# Reshaping a minibinder against a minor capsid protein

The binder covers a patch of strands and adjoining loops on its target, a minor capsid protein. This surface mixes nonpolar side chains, including a tryptophan, a proline and a valine, with charged residues and exposed backbone.

The target sequence is: MDLYARVADHLRTLGLSTPRLTSEDRQIIQEDNPPQDNDRDVAIQGIATGQAQQDLARNRAMSPLIQVTVKNTNQAQAMDDAWRIADSFDKLPRKEKDEWVTLQSSDGSFVFENSEVYTQPRNLGKQEHDAYLYVLTIRLNITK

The starting minibinder, 63 residues long, is: SNSENFNAIILKLLNALDDLVDKGSFDTADKVVEKAIKELGIEDDPRTRRIARNLLRVVLRNQ

Computed backbone of the complex, before any changes:
Amino acid sequence: MDLYARVADHLRTLGLSTPRLTSEDRQIIQEDNPPQDNDRDVAIQGIATGQAQQDLARNRAMSPLIQVTVKNTNQAQAMDDAWRIADSFDKLPRKEKDEWVTLQSSDGSFVFENSEVYTQPRNLGKQEHDAYLYVLTIRLNITK
Amino acid sequence: SNSENFNAIILKLLNALDDLVDKGSFDTADKVVEKAIKELGIEDDPRTRRIARNLLRVVLRNQ
């Protein structure tokens, strides 16, 4: 299921100030990013236990959660990127400039119905290395 | 047969529902959904109706 790859594709369209996008496996999903900046990235991670809620053995409709973490040494950039991500995923599909903005599996492994912000961006404060951390979660309603 | 086409169904439903709403129909939500399903020639089952109703709300939110 290519769900996280399609989420990453959507994040790449947002013009974020944070220069790097990573996956939960710490694999670097880089698009023209500078070679290494561990203190400036957007990370996505699936919350497997949340989406399962142990009713999914037979369920064709699913509501997986993704956690998005924005880390940046510039707090204003971290905050702006976190809220831009939240606003962009809240209430998809959305019509923009007479076109539908949505997620779509490239291999047919899932059907995207809609998405919503599950938890709004929260400021977790200054981390080690003078980086600021914002965290949000997105609910993706899909069918397999 | 339809697994790859099923991913395209969401966008087709959005466009069909958007078109029906834009034409100013006074039909009920269920009737608009039924019309869209028939126009696209997709199976009319409870799952498809649920999806189409949800997408109709999306269309109406974007008016």

At the start, the binder's first helix lays Phe6 and Ile10 against target Val111, and Leu11 and Leu14 against target Trp100. Its third helix runs from target Thr143 and Glu113 to Lys91, Pro93 and Trp100. All structures and binding changes here come from computation on predicted interfaces, not from measurement. Each variant is built on the current lead, the best design up to that point.

1. What does p.Glu4Ala + p.Arg47Glu do to the starting design? Predicted affinity rises, and this variant becomes the current lead. Binder Ala4 and its neighbour Ser3 gain hydrogen bonds to the backbone of target Gly108. On the third helix, Glu47 gives up arginine's contact with target Thr143 and sits near the like-charged target Asp55. The first helix looks the likelier source of the gain, though neither substitution is tested alone.

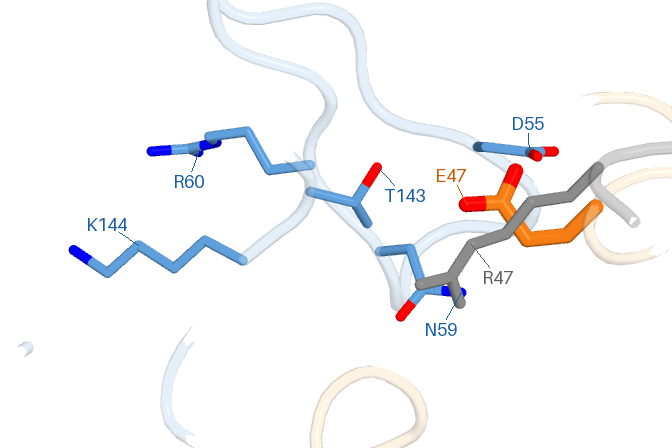
The p.Arg47Glu site, with the old side chain gray, the new one orange, and target residues including Asp55 and Thr143 blue. In every panel, a dashed line is a polar contact in that particular model; only those that persist from model to model count as bonds in the text.

2. How does p.Ser3Leu + p.Ile10Val fare on the first helix? Predicted affinity rises, and both substitutions carry forward. Binder Leu3 trades serine's hydrogen bond for broad contact with the target around Phe110, Val111, Thr143 and Lys144. The smaller Val10 only grazes target Val111, so the surface buried by leucine may outweigh some lost packing nearby.

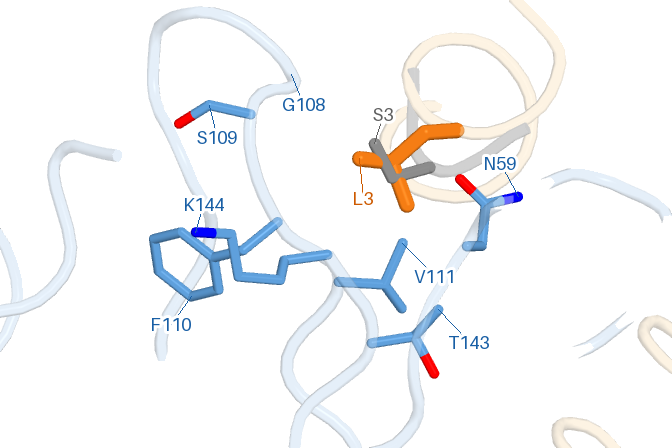
The p.Ser3Leu substitution beside target Phe110, Val111, Thr143 and Lys144.

3. What happens with p.Asn7Gly + p.Ala8Arg? Predicted affinity falls, so the current lead stays. Binder Asn7 hydrogen-bonds to target Gln104 through its backbone and to the backbone of target Ser105 through its side chain. Glycine only brushes this loop. Arg8 gains a hydrogen bond to the backbone of target Asp107, apparently too little to compensate.

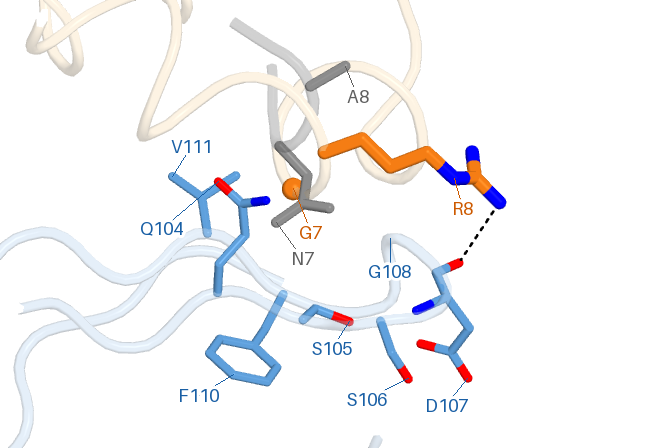
The p.Asn7Gly + p.Ala8Arg pair with target Gln104, Ser105, Asp107 and Gly108.

4. And what of p.Asn7Gly + p.Leu11Arg? Predicted affinity falls sharply, and neither substitution is kept. The binder loses the asparagine that holds the target's Ser105 loop, while a charged side chain replaces the leucine resting on target Trp100. The variant cannot be placed reliably on the target, so its new contacts are unknown.

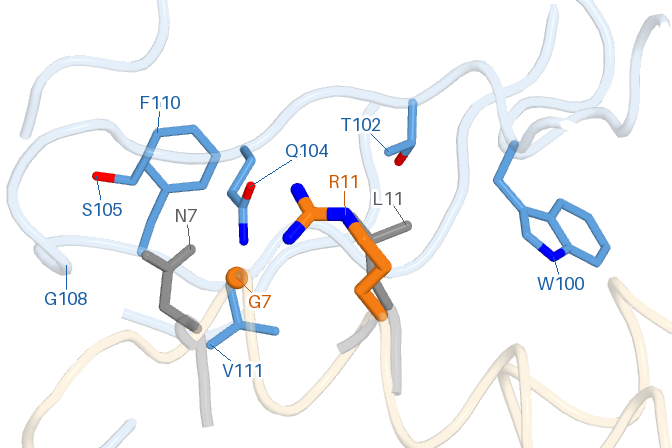
The p.Asn7Gly + p.Leu11Arg variant laid onto the earlier design's pose, with target Trp100, Gln104 and Ser105.

5. Does p.Ala16Val + p.Ala52Met make a difference? Predicted affinity rises, giving a new current lead. Neither binder position, on the first and third helices respectively, touches the target consistently before or after. Elsewhere, binder Ile51 gains contact with target Thr143 and binder Val10 with target Gln104, while Leu3 and Leu11 of the binder lose some packing. The larger side chains may adjust how the helices sit, but direct contacts do not explain the gain.

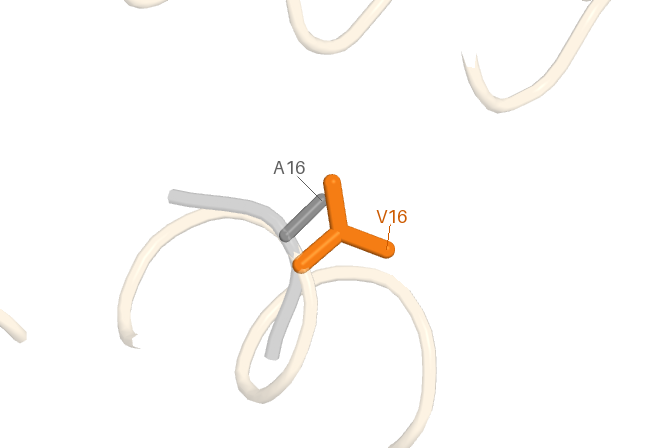
The p.Ala16Val site, with no target residue near enough to draw.

6. What follows from p.Leu3Asn + p.Asn15Asp? Predicted affinity falls steeply, and the variant is set aside. Binder Asn3 still touches target Val111 and gains a hydrogen bond to target Arg60, but loses leucine's packing against Phe110, Thr143 and Lys144. Binder position 15 hydrogen-bonds to target Trp100 either way. Lost nonpolar contact is the more visible cause, although the added charge could also matter.

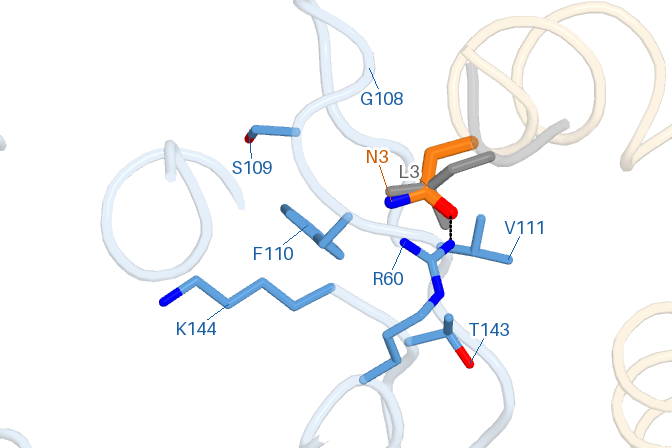
The p.Leu3Asn substitution among target Arg60, Val111, Thr143 and Lys144.

7. How does the third helix take p.Glu47Ile + p.Asn54Tyr? Predicted affinity falls far below that of the current lead. In the lead, binder Glu47 rests against target Asn59, and binder Asn54 hydrogen-bonds to target Glu113. A bulky tyrosine might fit poorly in place of the small amide, but the variant yields no dependable binding arrangement in which to check.

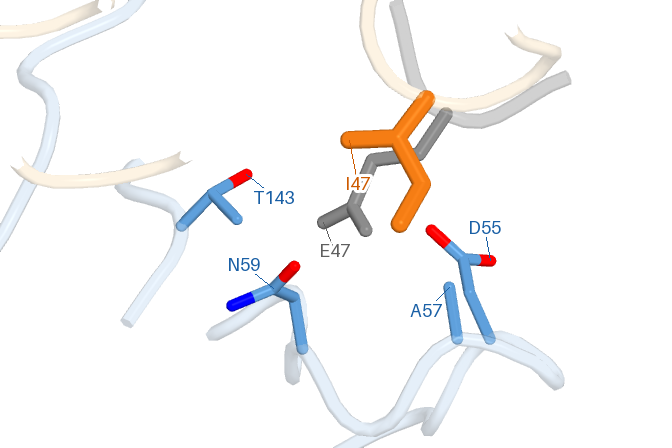
The p.Glu47Ile site with target Asp55, Asn59 and Thr143.

8. What is the effect of p.Asn7Gly + p.Glu43Lys? Predicted affinity falls sharply, leaving the current lead in place. Binder Gly7 loses the hydrogen bonds to target Gln104 and Ser105, and glycine's flexibility may also loosen the first helix. Position 43, in a binder loop, has no lasting target contact with either charge, so its share is unclear.

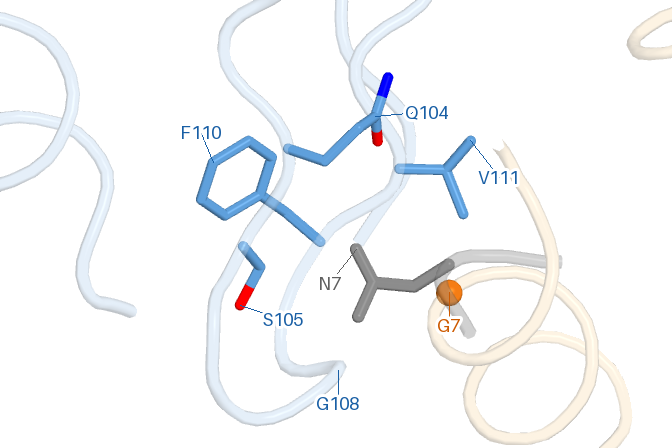
The p.Asn7Gly substitution facing target Gln104, Ser105, Gly108 and Val111.

9. Where does p.Asn7Ser + p.Leu14Val take the design? Predicted affinity falls a long way, and the pair is dropped. Both binder side chains get shorter: serine may not reach the backbone of target Ser105, and valine may not cover target Pro93 and Trp100 as leucine does. These remain guesses, because the modelled placement is uncertain.

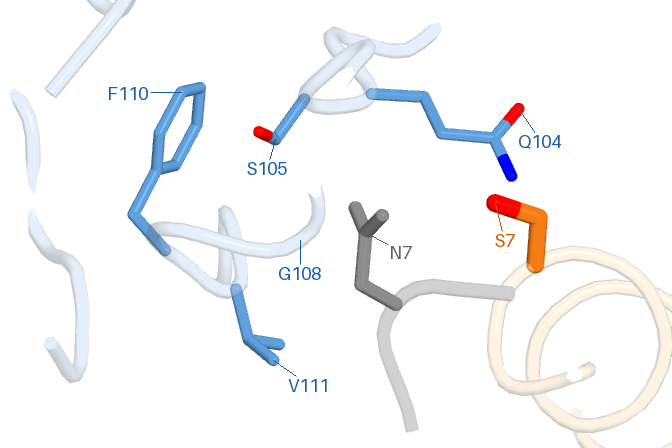
The p.Asn7Ser site, with the variant overlaid on the earlier design's pose beside target Gln104, Ser105 and Gly108.

10. What comes of p.Val58Arg + p.Arg61Trp, near the end of the third helix? Predicted affinity falls steeply, and the current lead holds. Binder Arg58 finds target backbone at Asp90, Leu92 and Ser115, but loses valine's contact with target Trp100. Trp61 keeps none of arginine's hydrogen bonding to the backbone of target Lys91 and Pro93. New hydrogen bonds, it seems, need not repay the loss of a close fit.

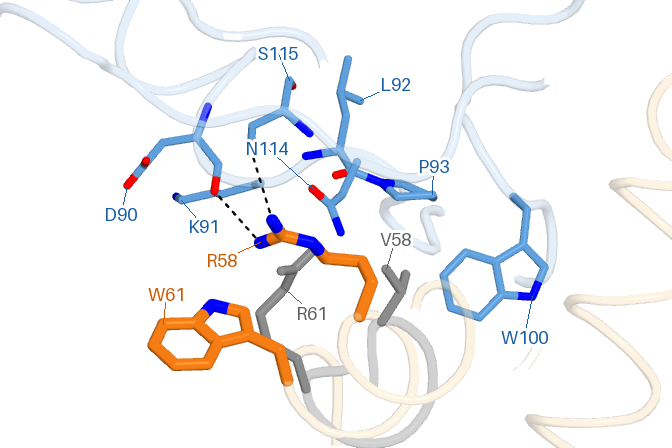
The p.Val58Arg + p.Arg61Trp pair with target Asp90, Lys91, Pro93 and Trp100.

11. How does p.Asn2Ser + p.Asn7Ala compare with the current lead? Predicted affinity falls, and neither substitution carries forward. Binder position 2 has no stable target contact in either form. Ala7 nestles against target Gly108 and Val111 but lacks the hydrogen bonds to Gln104 and Ser105. Since alanine suits helices well, this suggests that asparagine's polar contacts matter beyond helix stability.

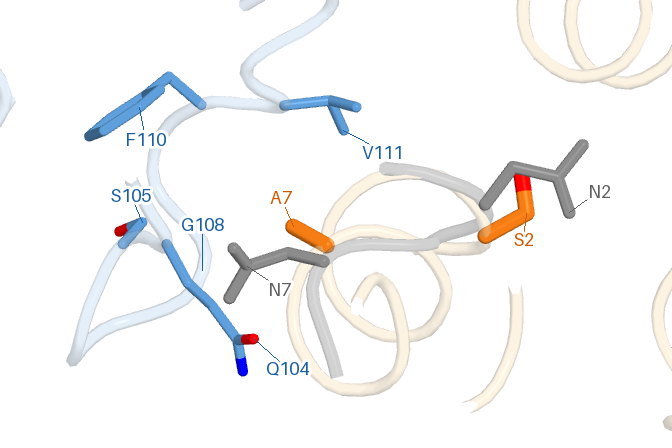
The p.Asn2Ser + p.Asn7Ala pair with target Gln104, Ser105, Gly108 and Val111.

12. What about p.Asn7Gly + p.Leu11Ala? Predicted affinity falls sharply, so the current lead is unchanged. By now binder Leu11 only skims target Trp100, Thr102 and Gln104. Trimming it along with Asn7 may leave too little of the first helix facing the target, but no trustworthy complex emerges to show this.

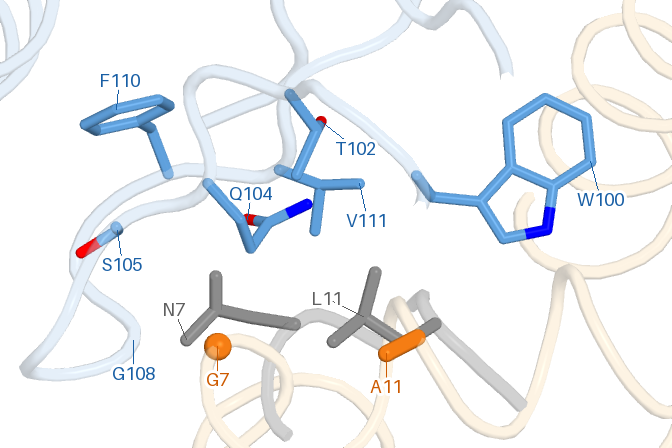
The p.Asn7Gly + p.Leu11Ala pair near target Trp100, Thr102, Gln104 and Ser105.

13. Which way does p.Glu47Gln + p.Val58Lys move the prediction? Predicted affinity falls by a wide margin, and the variant is discarded. Binder Gln47 touches target Asn59 just as glutamate does. Lys58 loses contact with target Trp100, and nearby binder Arg61 lets go of target Lys91 and Pro93. As with arginine, a long, charged side chain seems ill suited to this nonpolar spot.

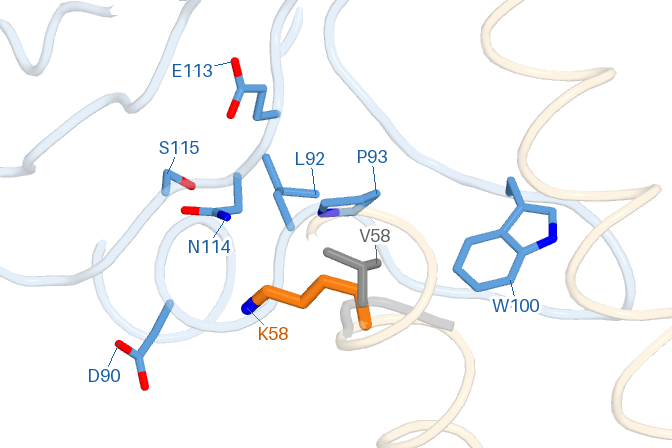
The p.Val58Lys substitution beside target Leu92, Pro93, Trp100 and Asn114.

14. What does p.Arg50Asn + p.Arg61Leu bring? Predicted affinity falls steeply, and both arginines stay. Binder Arg50 forms a salt bridge with target Glu113 and a hydrogen bond to Thr143, while binder Arg61 reaches target backbone at Lys91 and Pro93. Neither replacement holds on to the target, probably because each lacks arginine's reach and charged tip.

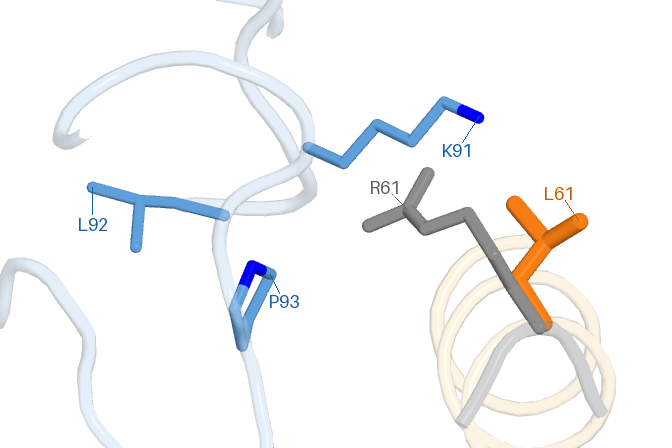
The p.Arg61Leu site with target Lys91, Leu92 and Pro93.

15. How does the first helix take p.Phe6Met + p.Asp22Lys? Predicted affinity rises sharply, making this the current lead. Binder Met6, like phenylalanine, only grazes target Val111. Lys22 replaces an aspartate with no regular target contact and lies near target Lys95, which would ordinarily repel it. Binder Glu47 gains packing against target Thr143, but the contacts do not account for so large a gain.

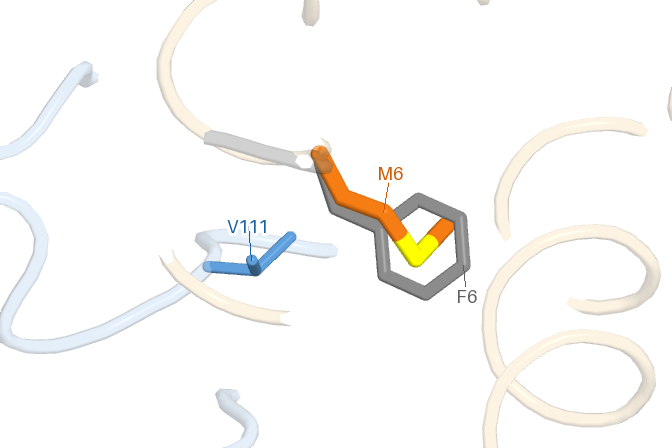
The p.Phe6Met substitution next to target Val111.

16. What results from p.Asn54Phe + p.Arg61Asp? Predicted affinity falls heavily, and the current lead stands. Binder Phe54 touches target Glu113 but cannot supply asparagine's hydrogen bond, and binder Ile51 and Leu55 lose contact with that glutamate. Asp61, a poor partner for backbone carbonyls, loses arginine's hold on target Lys91. Either substitution could be costly.

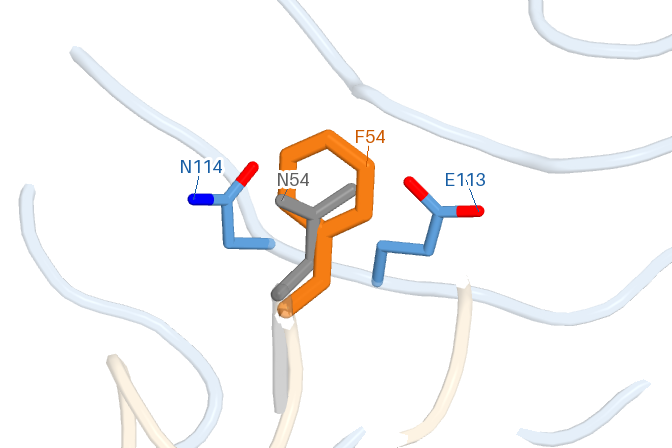
The p.Asn54Phe site with target Glu113 and Asn114.

17. How does p.Leu11Arg + p.Val58Ala fare? Predicted affinity falls sharply, and the pair is not kept. Binder Arg11 replaces leucine's glancing contact with hydrogen bonds to target Gln104 and the backbone of Trp100. Ala58 still touches target Pro93 but no longer reaches Trp100. Every replacement tried for binder Val58 loses that contact, which suggests it matters, though none is tested alone.

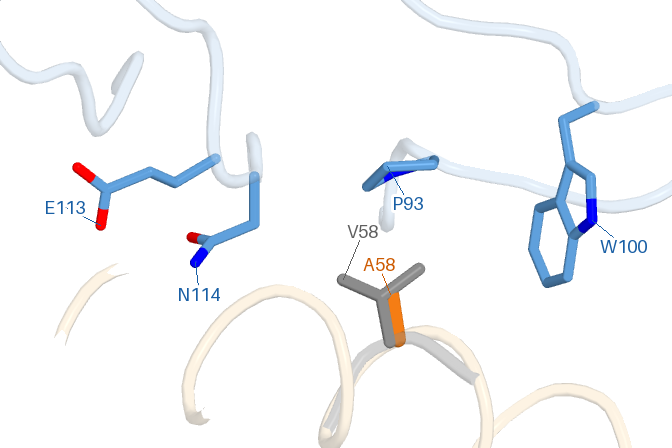
The p.Val58Ala substitution beside target Pro93 and Trp100.

18. What happens with p.Ala8Asn + p.Arg50Ile? Predicted affinity falls far, and the current lead remains. Binder Asn8 loses the hydrogen bond from alanine's backbone to target Gln104. Ile50 loses arginine's links to target Glu113 and Thr143, and binder Ile51 and Leu55 also come away from Glu113. The salt bridge may help seat this whole stretch of helix.

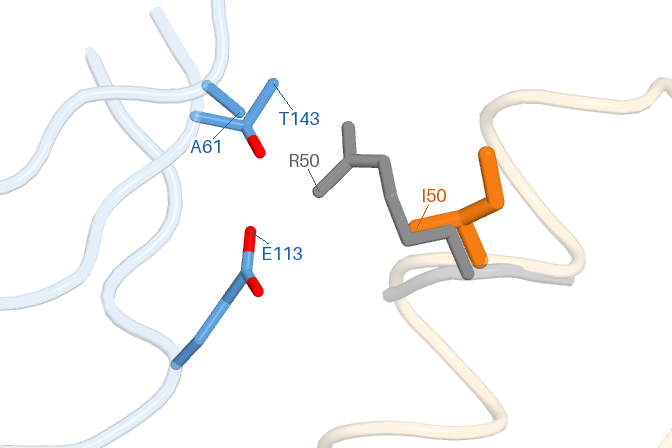
The p.Arg50Ile site with target Ala61, Glu113 and Thr143.

The best design overall is variant 15, with a confidently modelled interface and a predicted affinity far above the start. It carries p.Ser3Leu + p.Glu4Ala + p.Phe6Met + p.Ile10Val + p.Ala16Val + p.Asp22Lys + p.Arg47Glu + p.Ala52Met.

Its sequence is: SNLANMNAIVLKLLNVLDDLVKKGSFDTADKVVEKAIKELGIEDDPETRRIMRNLLRVVLRNQ

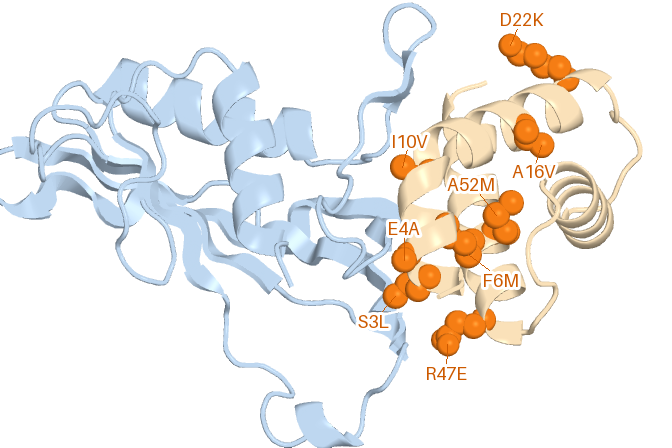
The whole final complex, with the target pale blue, the binder pale orange and side chains that differ from the start as orange spheres.

So what does this target want from a binder? Because the substitutions come in pairs, each position's role is an inference. On the binder's first helix, the predictions favor a sizeable nonpolar residue, Leu3, against target Val111, Thr143 and Lys144. They also favor an amide at binder Asn7, with small Ala8 beside it, for hydrogen bonding to the target's Gln104 and Ser105 loop. Target Pro93 and Trp100 appear to suit medium-sized aliphatic side chains, supplied by binder Leu14 and Val58.

On the third helix, the predictions favor hydrogen bond donors of suitable reach: binder Arg50 and Asn54 for target Glu113, and binder Arg61 for the backbone of target Lys91. They disfavor variants that shrink binder Asn7, make Leu3 polar, give Val58 a charged or smaller side chain, put an aromatic ring in place of Asn54, or replace Arg50 or Arg61. They also favor binder Val16 with Met52, and Met6 with Lys22, so positions with little direct contact are worth exploring even when the structure offers no clear reason.